# Antibody edits at the surface of an Immunity protein 35 domain-containing protein

The surface covered by this antibody Fv joined helical, strand and loop segments of its target, an Immunity protein 35 domain-containing protein. It offered nonpolar side chains interspersed with aspartates and accessible backbone groups.

Target sequence, possibly a single domain: MLFQDAYEAAQRYLDEHMRSTHKMEIVVASCAEYPGAWVFGYNTRRFLADGDLMATLVGNGPVVVPKDGGAIYLGSSASPIADQLA

Starting Fv: VH: QVQLQQSGPRLVRPSQTLSLTCAISGDSGSSSYSDYSWIRQSPSRGLEWLGRTAIGPNRRNDYAVSVKSRITVNPDTSRNQFTLQLNSVTPEDTALYYCARLHLEFGVPSLAFGYWGQGTLVTVSS VL: QSALTQPASVSGSPGQSITISCTGTSSNIGGYDLVSWYQQHPDKAPKVLLYEVNKRASGVSSRFSGSKSGNTASLTISGLQAEDQADYHCSSPANSTSFVFGGGTKLTVL

Co-folded model of the target and the binder:
Amino acid sequence: MLFQDAYEAAQRYLDEHMRSTHKMEIVVASCAEYPGAWVFGYNTRRFLADGDLMATLVGNGPVVVPKDGGAIYLGSSASPIADQLA
Amino acid sequence: QVQLQQSGPRLVRPSQTLSLTCAISGDSGSSSYSDYSWIRQSPSRGLEWLGRTAIGPNRRNDYAVSVKSRITVNPDTSRNQFTLQLNSVTPEDTALYYCARLHLEFGVPSLAFGYWGQGTLVTVSS
Amino acid sequence: QSALTQPASVSGSPGQSITISCTGTSSNIGGYDLVSWYQQHPDKAPKVLLYEVNKRASGVSSRFSGSKSGNTASLTISGLQAEDQADYHCSSPANSTSFVFGGGTKLTVL
Repeated sequence: MLFQDAYEAAQRYLDEHMRSTHKMEIVVASCAEYPGAWVFGYNTRRFLADGDLMATLVGNGPVVVPKDGGAIYLGSSASPIADQLA
Repeated sequence: QVQLQQSGPRLVRPSQTLSLTCAISGDSGSSSYSDYSWIRQSPSRGLEWLGRTAIGPNRRNDYAVSVKSRITVNPDTSRNQFTLQLNSVTPEDTALYYCARLHLEFGVPSLAFGYWGQGTLVTVSS
Repeated sequence: QSALTQPASVSGSPGQSITISCTGTSSNIGGYDLVSWYQQHPDKAPKVLLYEVNKRASGVSSRFSGSKSGNTASLTISGLQAEDQADYHCSSPANSTSFVFGGGTKLTVL
């Protein structure tokens, strides 16, 4: 799975599950590649671009895109994603 | 991994400007966003947040009320660093100064200072 | 005169549990679930332990746990060990632009 395919899949996941229920614009903030998955961090544009600390999402886990084409899911926010994927 | 390396003078005379630099190294290249702060520590006050520079399309700087008339925090993205200037210092500004970065990446704290410089003890004295 | 109030010191014996409190106001601790905790050994920079009240940073032992009720956050260290002897600091956003810290707590392991 190429990065661009994973990124587009993560964006569609955010459209369907996050952006439909949040009032603020949500953007992808970061990406990391793991042996079996691409992982995408996200938050509000107001937090990331404008520096508005009160705009941060709380309790959100990252978008996990499995390389084998499995279902996209959110990682748990209870621990670092590296520990969950190991 | 992000590392923060501080530099600057350790002795500053009263009424002068304290200037410190924090150089950033390591891999933060998958994100267009960053948020850097200066924090100082003294025995009488503990840790005290001084100010920040939030790097992004709508760059902003914010300062603690206690120092906002004297402080400037500036990014220098071309040299991958940011600076502190504190004007008109007095002996009350003697402290251990840290630069720090918010961890804005996935899988780690979002509004916590995940990266810290080594600290610079600055003495303000005649 | 820190914006967040912590006890100046606490002590415990190896194997015991201890709790460090951090009390603020509805404008900081009470208004957000964004309390973070830092451990600082002598002559070292602070190191993040917990974020978002109760989430552990990578590599932090499950002996460290956090909670919040109203305007008070708590750090609990179970199974106290000699290496836990350090200063502990709490922090929270204070509004959309700024952060505040507690005065710090010195933990002594007897």

Numbering is sequential along each chain and follows no antibody scheme. Binder residues are labelled VH or VL, and unlabelled residues belong to the target. All structures and outcomes were computed rather than measured, with each effect reflecting how a predicted interface was rated. The starting Fv served as the initial running best.

## Aspartate at VH 52

Aspartate in place of VH Arg52 gave a large predicted loss. The CDR-H2 arginine had hydrogen-bonded to the Gly51 backbone and rested against Leu53. Short, acidic aspartate could probably do neither, although the variant could not be placed reliably on the target.

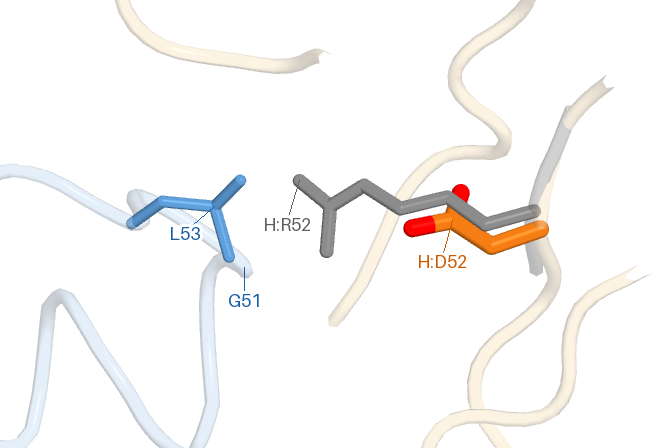
Aspartate (orange) in place of VH Arg52 (gray), overlaid on the earlier pose, with target Gly51 and Leu53 in blue. Dashes in these pictures mark polar contacts in a single prediction; the description keeps to bonds found in a majority of the models.

## Arginine at VL 32

With arginine in place of VL Tyr32, the variant far outperformed the start in silico and became the running best. Tyrosine had lain against Met54, whereas arginine hydrogen-bonded to the backbones of Met54 and Thr56. Its several donors plausibly suited the loop's carbonyls. CDR-L3 also gained contacts with Asp52 and Leu53, while CDR-H3 gave up contacts with Phe47 and Ser30.

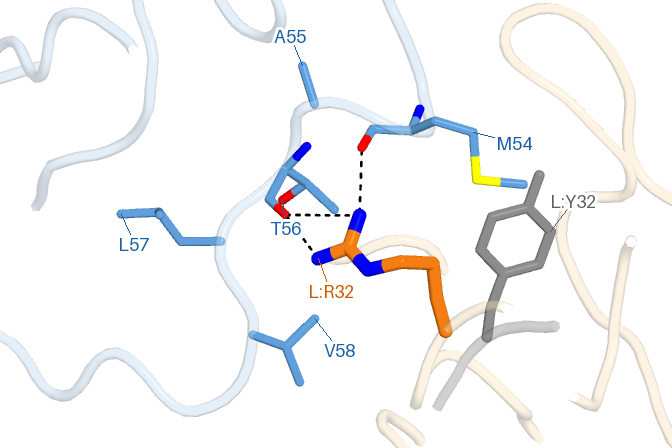
Arginine in place of VL Tyr32, beside target Met54 through Val58.

## Tryptophan at VL 96

Tryptophan in place of VL Ser96 underperformed by a wide margin in silico. The CDR-L3 serine had made a hydrogen bond to Asp52 and a backbone-to-backbone bond with Leu53. Tryptophan kept neither and lay against Met54, suggesting that its bulky ring disturbed the loop's fit.

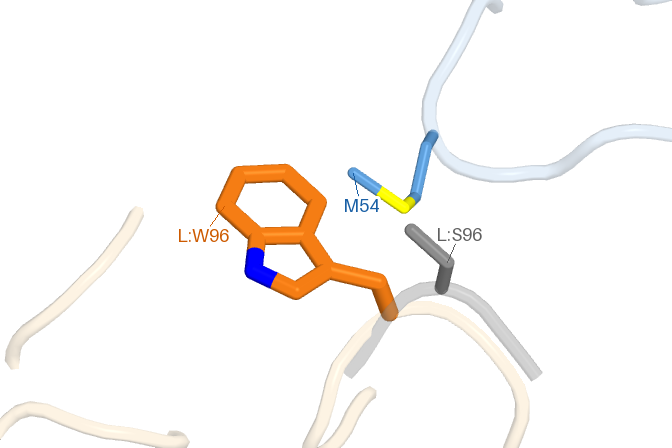
Tryptophan in place of VL Ser96 near target Met54, with the earlier binder overlaid on the new pose.

## Glutamate at VH 57 and glycine at VL 32

Glutamate in place of VH Pro57, together with glycine in place of VL Arg32, left the prediction about level, and neither was kept. Glycine surrendered the bonds to Met54 and Thr56. Glutamate retained proline's contact with Ala49 and added a salt bridge to Arg45, which may have compensated.

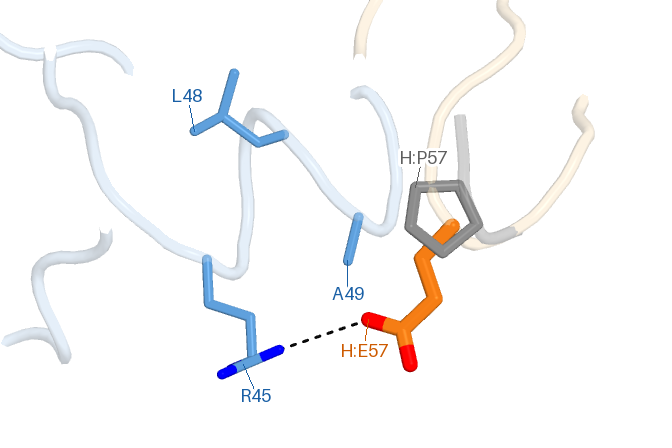
Glutamate in place of VH Pro57, with target Arg45, Leu48 and Ala49.

## Glutamate alone at VH 57

By itself, glutamate in place of VH Pro57 roughly matched the running best in silico and was set aside. It still touched Ala49 but formed no salt bridge, so pairing with Arg45 did not appear dependable.

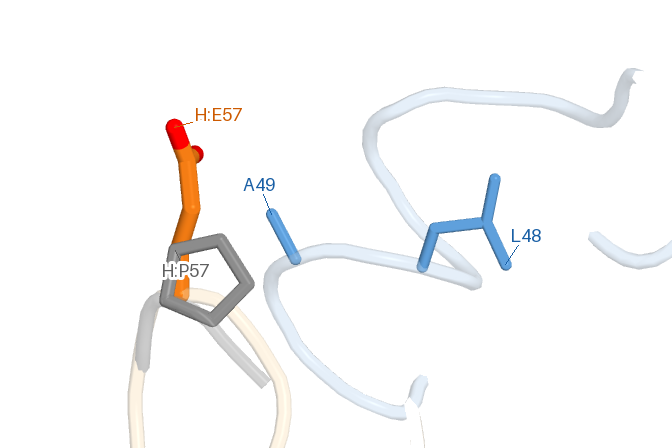
Glutamate in place of VH Pro57, beside target Leu48 and Ala49.

## Arginine at VL 33

Arginine in place of VL Asp33 brought a predicted loss. Aspartate had only grazed Val58, and arginine found no lasting partner. Contacts shifted elsewhere, including VH Phe106 leaving Ile81, so the charge reversal may have acted indirectly.

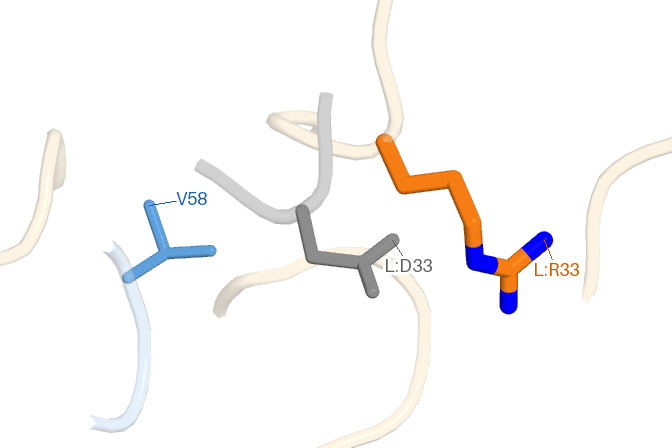
Arginine in place of VL Asp33, near target Val58.

## Threonine at VH 54 and asparagine at VL 33

Threonine in place of VH Ala54 and asparagine in place of VL Asp33 together made little predicted difference and were not adopted. Threonine lost alanine's faint contact with Gly51, while asparagine brushed Val58 as aspartate had. A negative charge at VL 33 thus seemed dispensable.

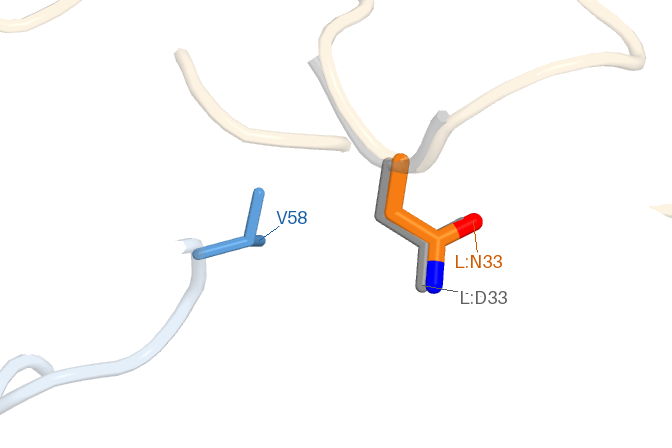
Asparagine in place of VL Asp33, near target Val58.

## Glycine at VL 32 and serine at VL 54

A variant with glycine in place of VL Arg32 and serine in place of VL Asn54 underperformed in silico. Neither residue at VL 54 engaged the target consistently. The missing arginine bonds to Met54 and Thr56 were the likelier cause, this time with no new salt bridge to offset them, though the edits were not separated.

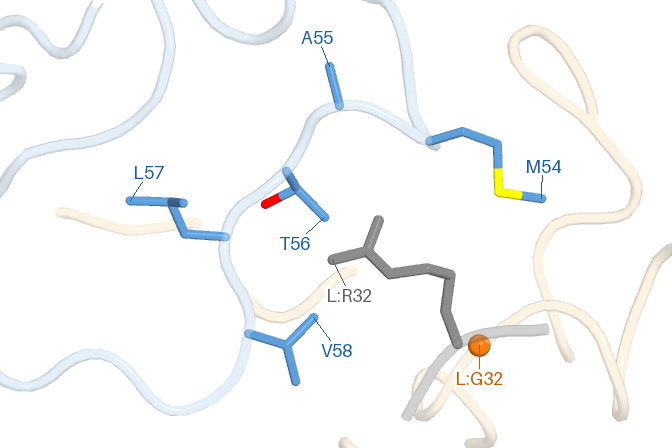
Glycine in place of VL Arg32, beside target Met54 through Val58.

## Tyrosine at VL 34

Tyrosine in place of VL Leu34 produced a large predicted loss. It kept leucine's contacts with Thr56 and Val58 and added Met54, so the local contacts did not explain the result. The larger ring may have shifted the Fv, since VH Tyr33 changed partners and VH Phe106 left Ile81.

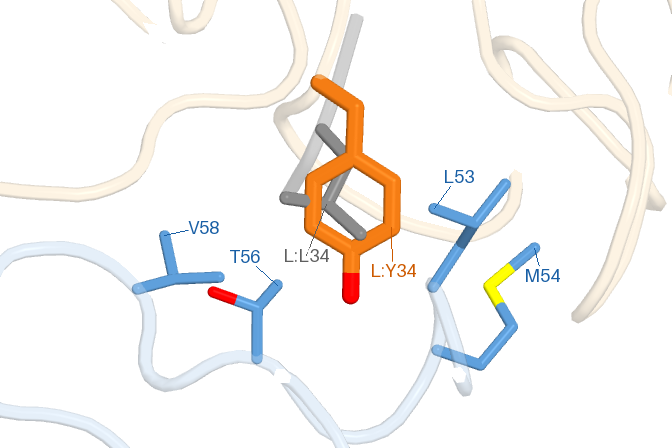
Tyrosine in place of VL Leu34, with target Leu53, Met54, Thr56 and Val58.

## Proline at VH 111

Proline in place of VH Leu111 yielded a predicted gain and joined VL Arg32 in the running best. Leucine had touched Phe47, Leu53 and Thr56. Proline retained Phe47 and Thr56, while nearby VH Pro109 reached Leu48. Because proline restricts the backbone, it may have held CDR-H3 in a shape suited to this largely nonpolar patch.

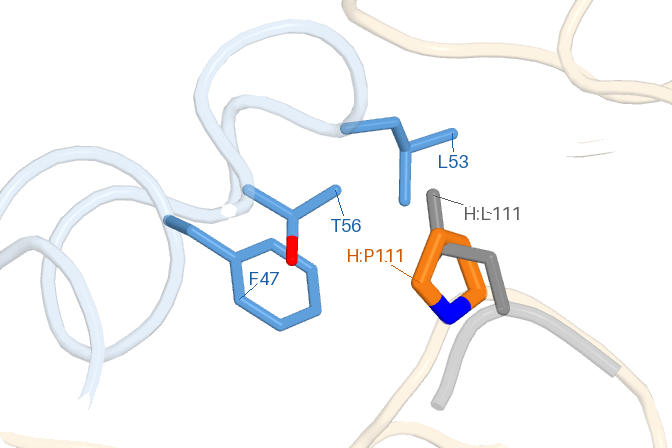
Proline in place of VH Leu111, with target Phe47, Leu53 and Thr56.

## Proline at VH 110

Proline in place of VH Ser110 underperformed the new running best in silico. Serine's light touch on Phe47 faded, and VH Pro109 parted from Leu48. A third consecutive proline probably constrained the loop in a less suitable shape.

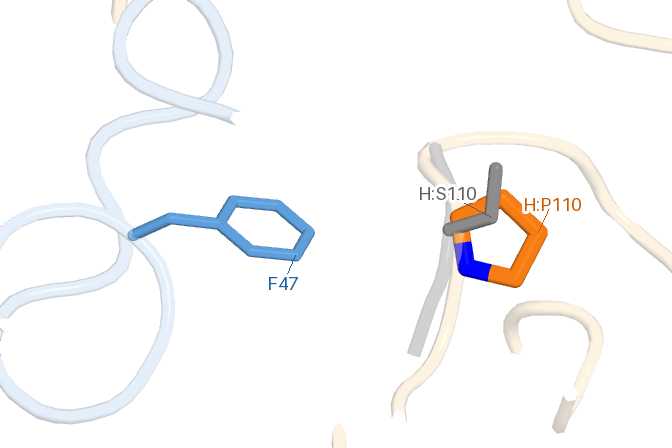
Proline in place of VH Ser110, near target Phe47.

## Lysine at VH 60

Lysine in place of VH Arg60 was about neutral in silico and was not retained. Arginine had bonded to the Asp50 backbone and touched Gly51. Lysine sustained neither contact, and the backbone bond between VH Asn58 and Ala49 also lapsed, suggesting that this part of the interface was forgiving.

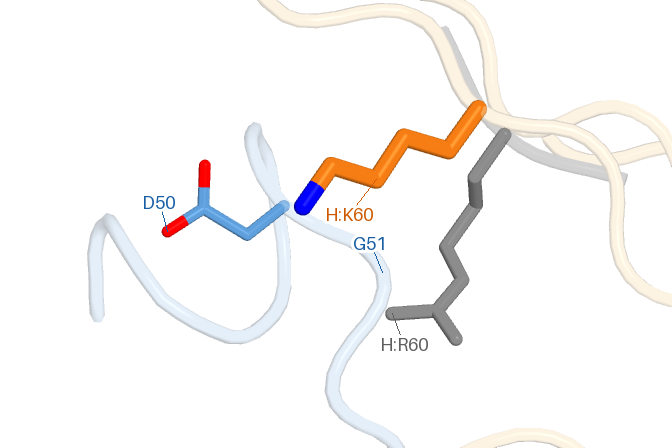
Lysine in place of VH Arg60, with target Asp50 and Gly51.

## Alanine at VH 105 and threonine at VH 110

Combining alanine in place of VH Glu105 with threonine in place of VH Ser110 gave a predicted gain, and both entered the running best. Alanine dropped glutamate's marginal contact with Ser77, and threonine, like serine, only skimmed Phe47. However, VH Leu102 now met Phe47, VH Val108 met Leu48, and VH Asn58 settled against Asp50. CDR-H3 may have seated better, but neither edit could be credited alone.

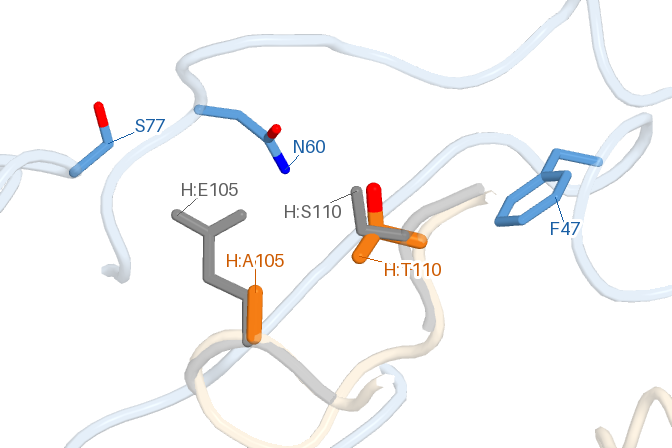
Alanine in place of VH Glu105 and threonine in place of VH Ser110, with target Phe47, Asn60 and Ser77.

## Isoleucine at VL 96

With isoleucine in place of VL Ser96, the prediction hardly moved, and serine stayed. Isoleucine traded the Asp52 hydrogen bond for packing against Asp52 and Met54. Unlike tryptophan, it preserved the backbone bond with Leu53, which appeared to be the more important link.

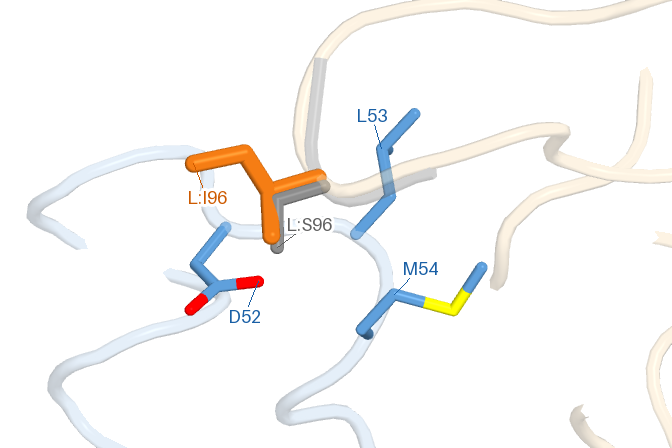
Isoleucine in place of VL Ser96, with target Asp52, Leu53 and Met54.

## Tyrosine at VH 108 and phenylalanine at VL 95

Tyrosine in place of VH Val108, paired with phenylalanine in place of VL Asn95, caused a large predicted loss. Tyrosine kept valine's contacts with Ala29, Gly41, Tyr42 and Leu48, reached Asn43, and hydrogen-bonded to Asn60 and the Tyr42 backbone. Phenylalanine grazed Met54 alone, where asparagine had also brushed Leu53. Meanwhile, VH Leu102 left Phe47 and VL Ser96 lost its bond to Asp52. Either ring might have strained the fit, and the contacts did not settle which.

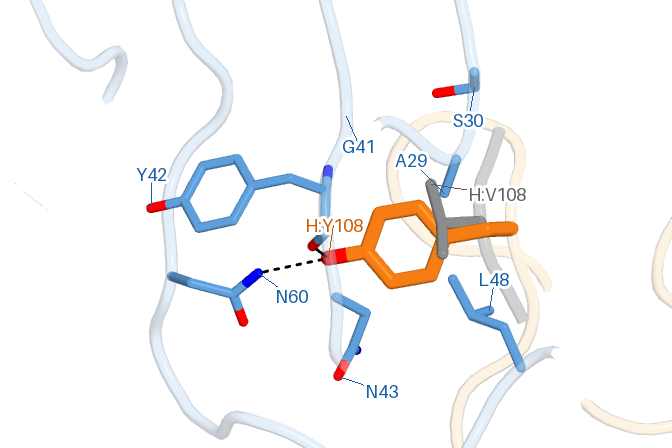
Tyrosine in place of VH Val108, with target residues including Ala29, Tyr42, Asn43, Leu48 and Asn60.

## Serine at VH 56

Serine in place of VH Gly56 performed on a par with the running best in silico and was not carried forward. Glycine's slight contact with Ala49 disappeared, as did that of VH Pro57, and VH Asn58 lost its bonds to Ala49 and Asp50. This stretch of CDR-H2 again seemed tolerant.

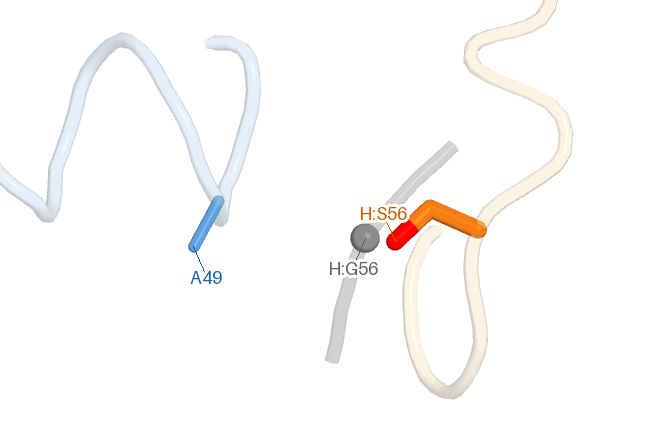
Serine in place of VH Gly56, near target Ala49.

## Valine at VH 31

Valine in place of VH Ser31 brought no clear predicted gain or loss, leaving the running best unchanged. Serine had been only fleetingly near Ala29, and valine made no persistent contact, as might be expected at a peripheral position.

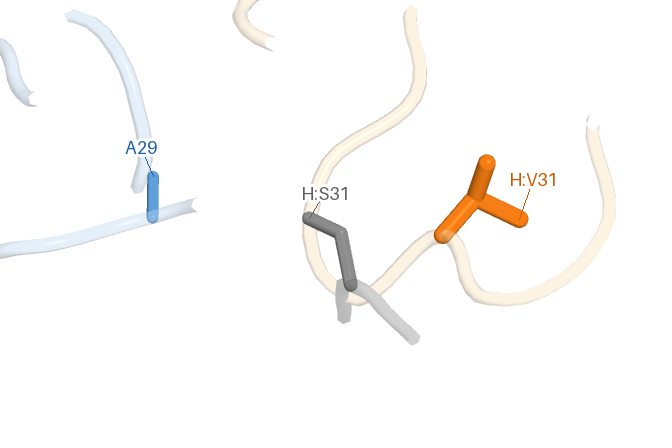
Valine in place of VH Ser31, near target Ala29.

## Arginine at VL 96

Arginine in place of VL Ser96 came out about even in silico and was not kept. It replaced serine's hydrogen bond to Asp52 with a salt bridge, touched Met54 and preserved the backbone bond with Leu53. Across the residues tried here, outcomes tracked that backbone bond more closely than side-chain charge.

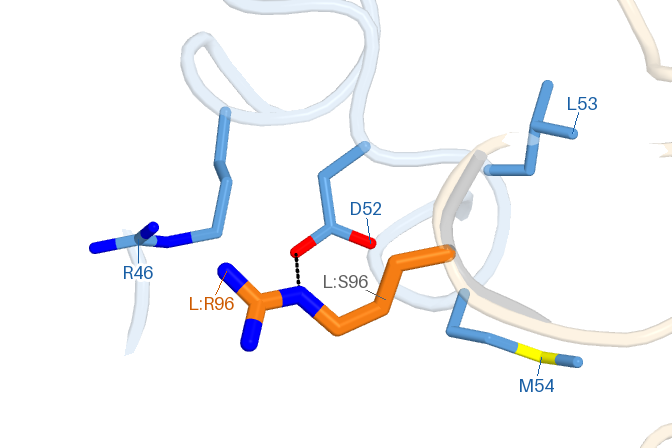
Arginine in place of VL Ser96, with target Arg46, Asp52, Leu53 and Met54.

## The resulting design

The best design overall carried arginine in place of VL Tyr32, alanine in place of VH Glu105, threonine in place of VH Ser110 and proline in place of VH Leu111. It far outperformed the start in silico, and its interface was predicted with confidence.

Final Fv: VH: QVQLQQSGPRLVRPSQTLSLTCAISGDSGSSSYSDYSWIRQSPSRGLEWLGRTAIGPNRRNDYAVSVKSRITVNPDTSRNQFTLQLNSVTPEDTALYYCARLHLAFGVPTPAFGYWGQGTLVTVSS VL: QSALTQPASVSGSPGQSITISCTGTSSNIGGRDLVSWYQQHPDKAPKVLLYEVNKRASGVSSRFSGSKSGNTASLTISGLQAEDQADYHCSSPANSTSFVFGGGTKLTVL

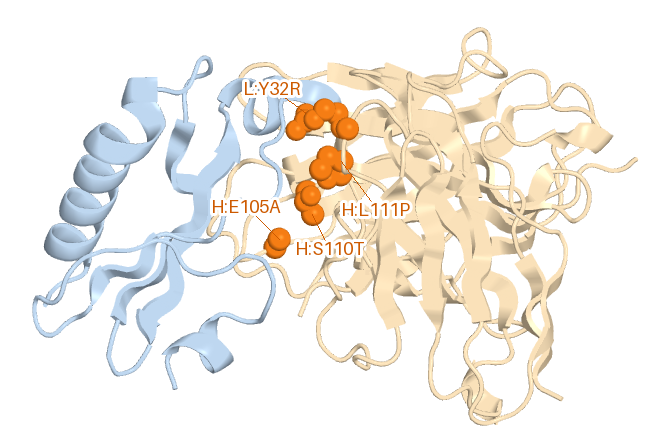
The final complex, with the target pale blue, the binder pale orange and side chains that differ from the start as orange spheres.

## What the predictions favored

The predictions favored compact nonpolar side chains over Phe47, Leu48 and Leu53. VH Leu102, VH Val108, VH Pro109 and VH Pro111 covered this patch, helped by VH Tyr33, VL Pro93 and VL Phe99, while VH Phe106 reached Pro62, Ser77 and Ile81. Within CDR-H3, proline was preferred at VH 111, and VH Ala105 and VH Thr110 were favored as a pair. Leucine suited VL 34, against Thr56 and Val58.

The polar contacts that seemed to matter most were with the target's backbone. The predictions favored arginine at VH 52 for Gly51, arginine at VL 32 for Met54 and Thr56, and a residue at VL 96 that allowed backbone pairing with Leu53, as serine, isoleucine and arginine all did. VH 31, VH 56, VH 57 and VH 60 tolerated the edits tried without benefiting.

The predictions argued against aspartate at VH 52, arginine at VL 33, proline at VH 110 and, less clearly, glycine at VL 32. They also disfavored every variant that introduced an aromatic ring, whether at VL 34, at VL 96, or at VH 108 and VL 95 together, even where the ring reached more of the target.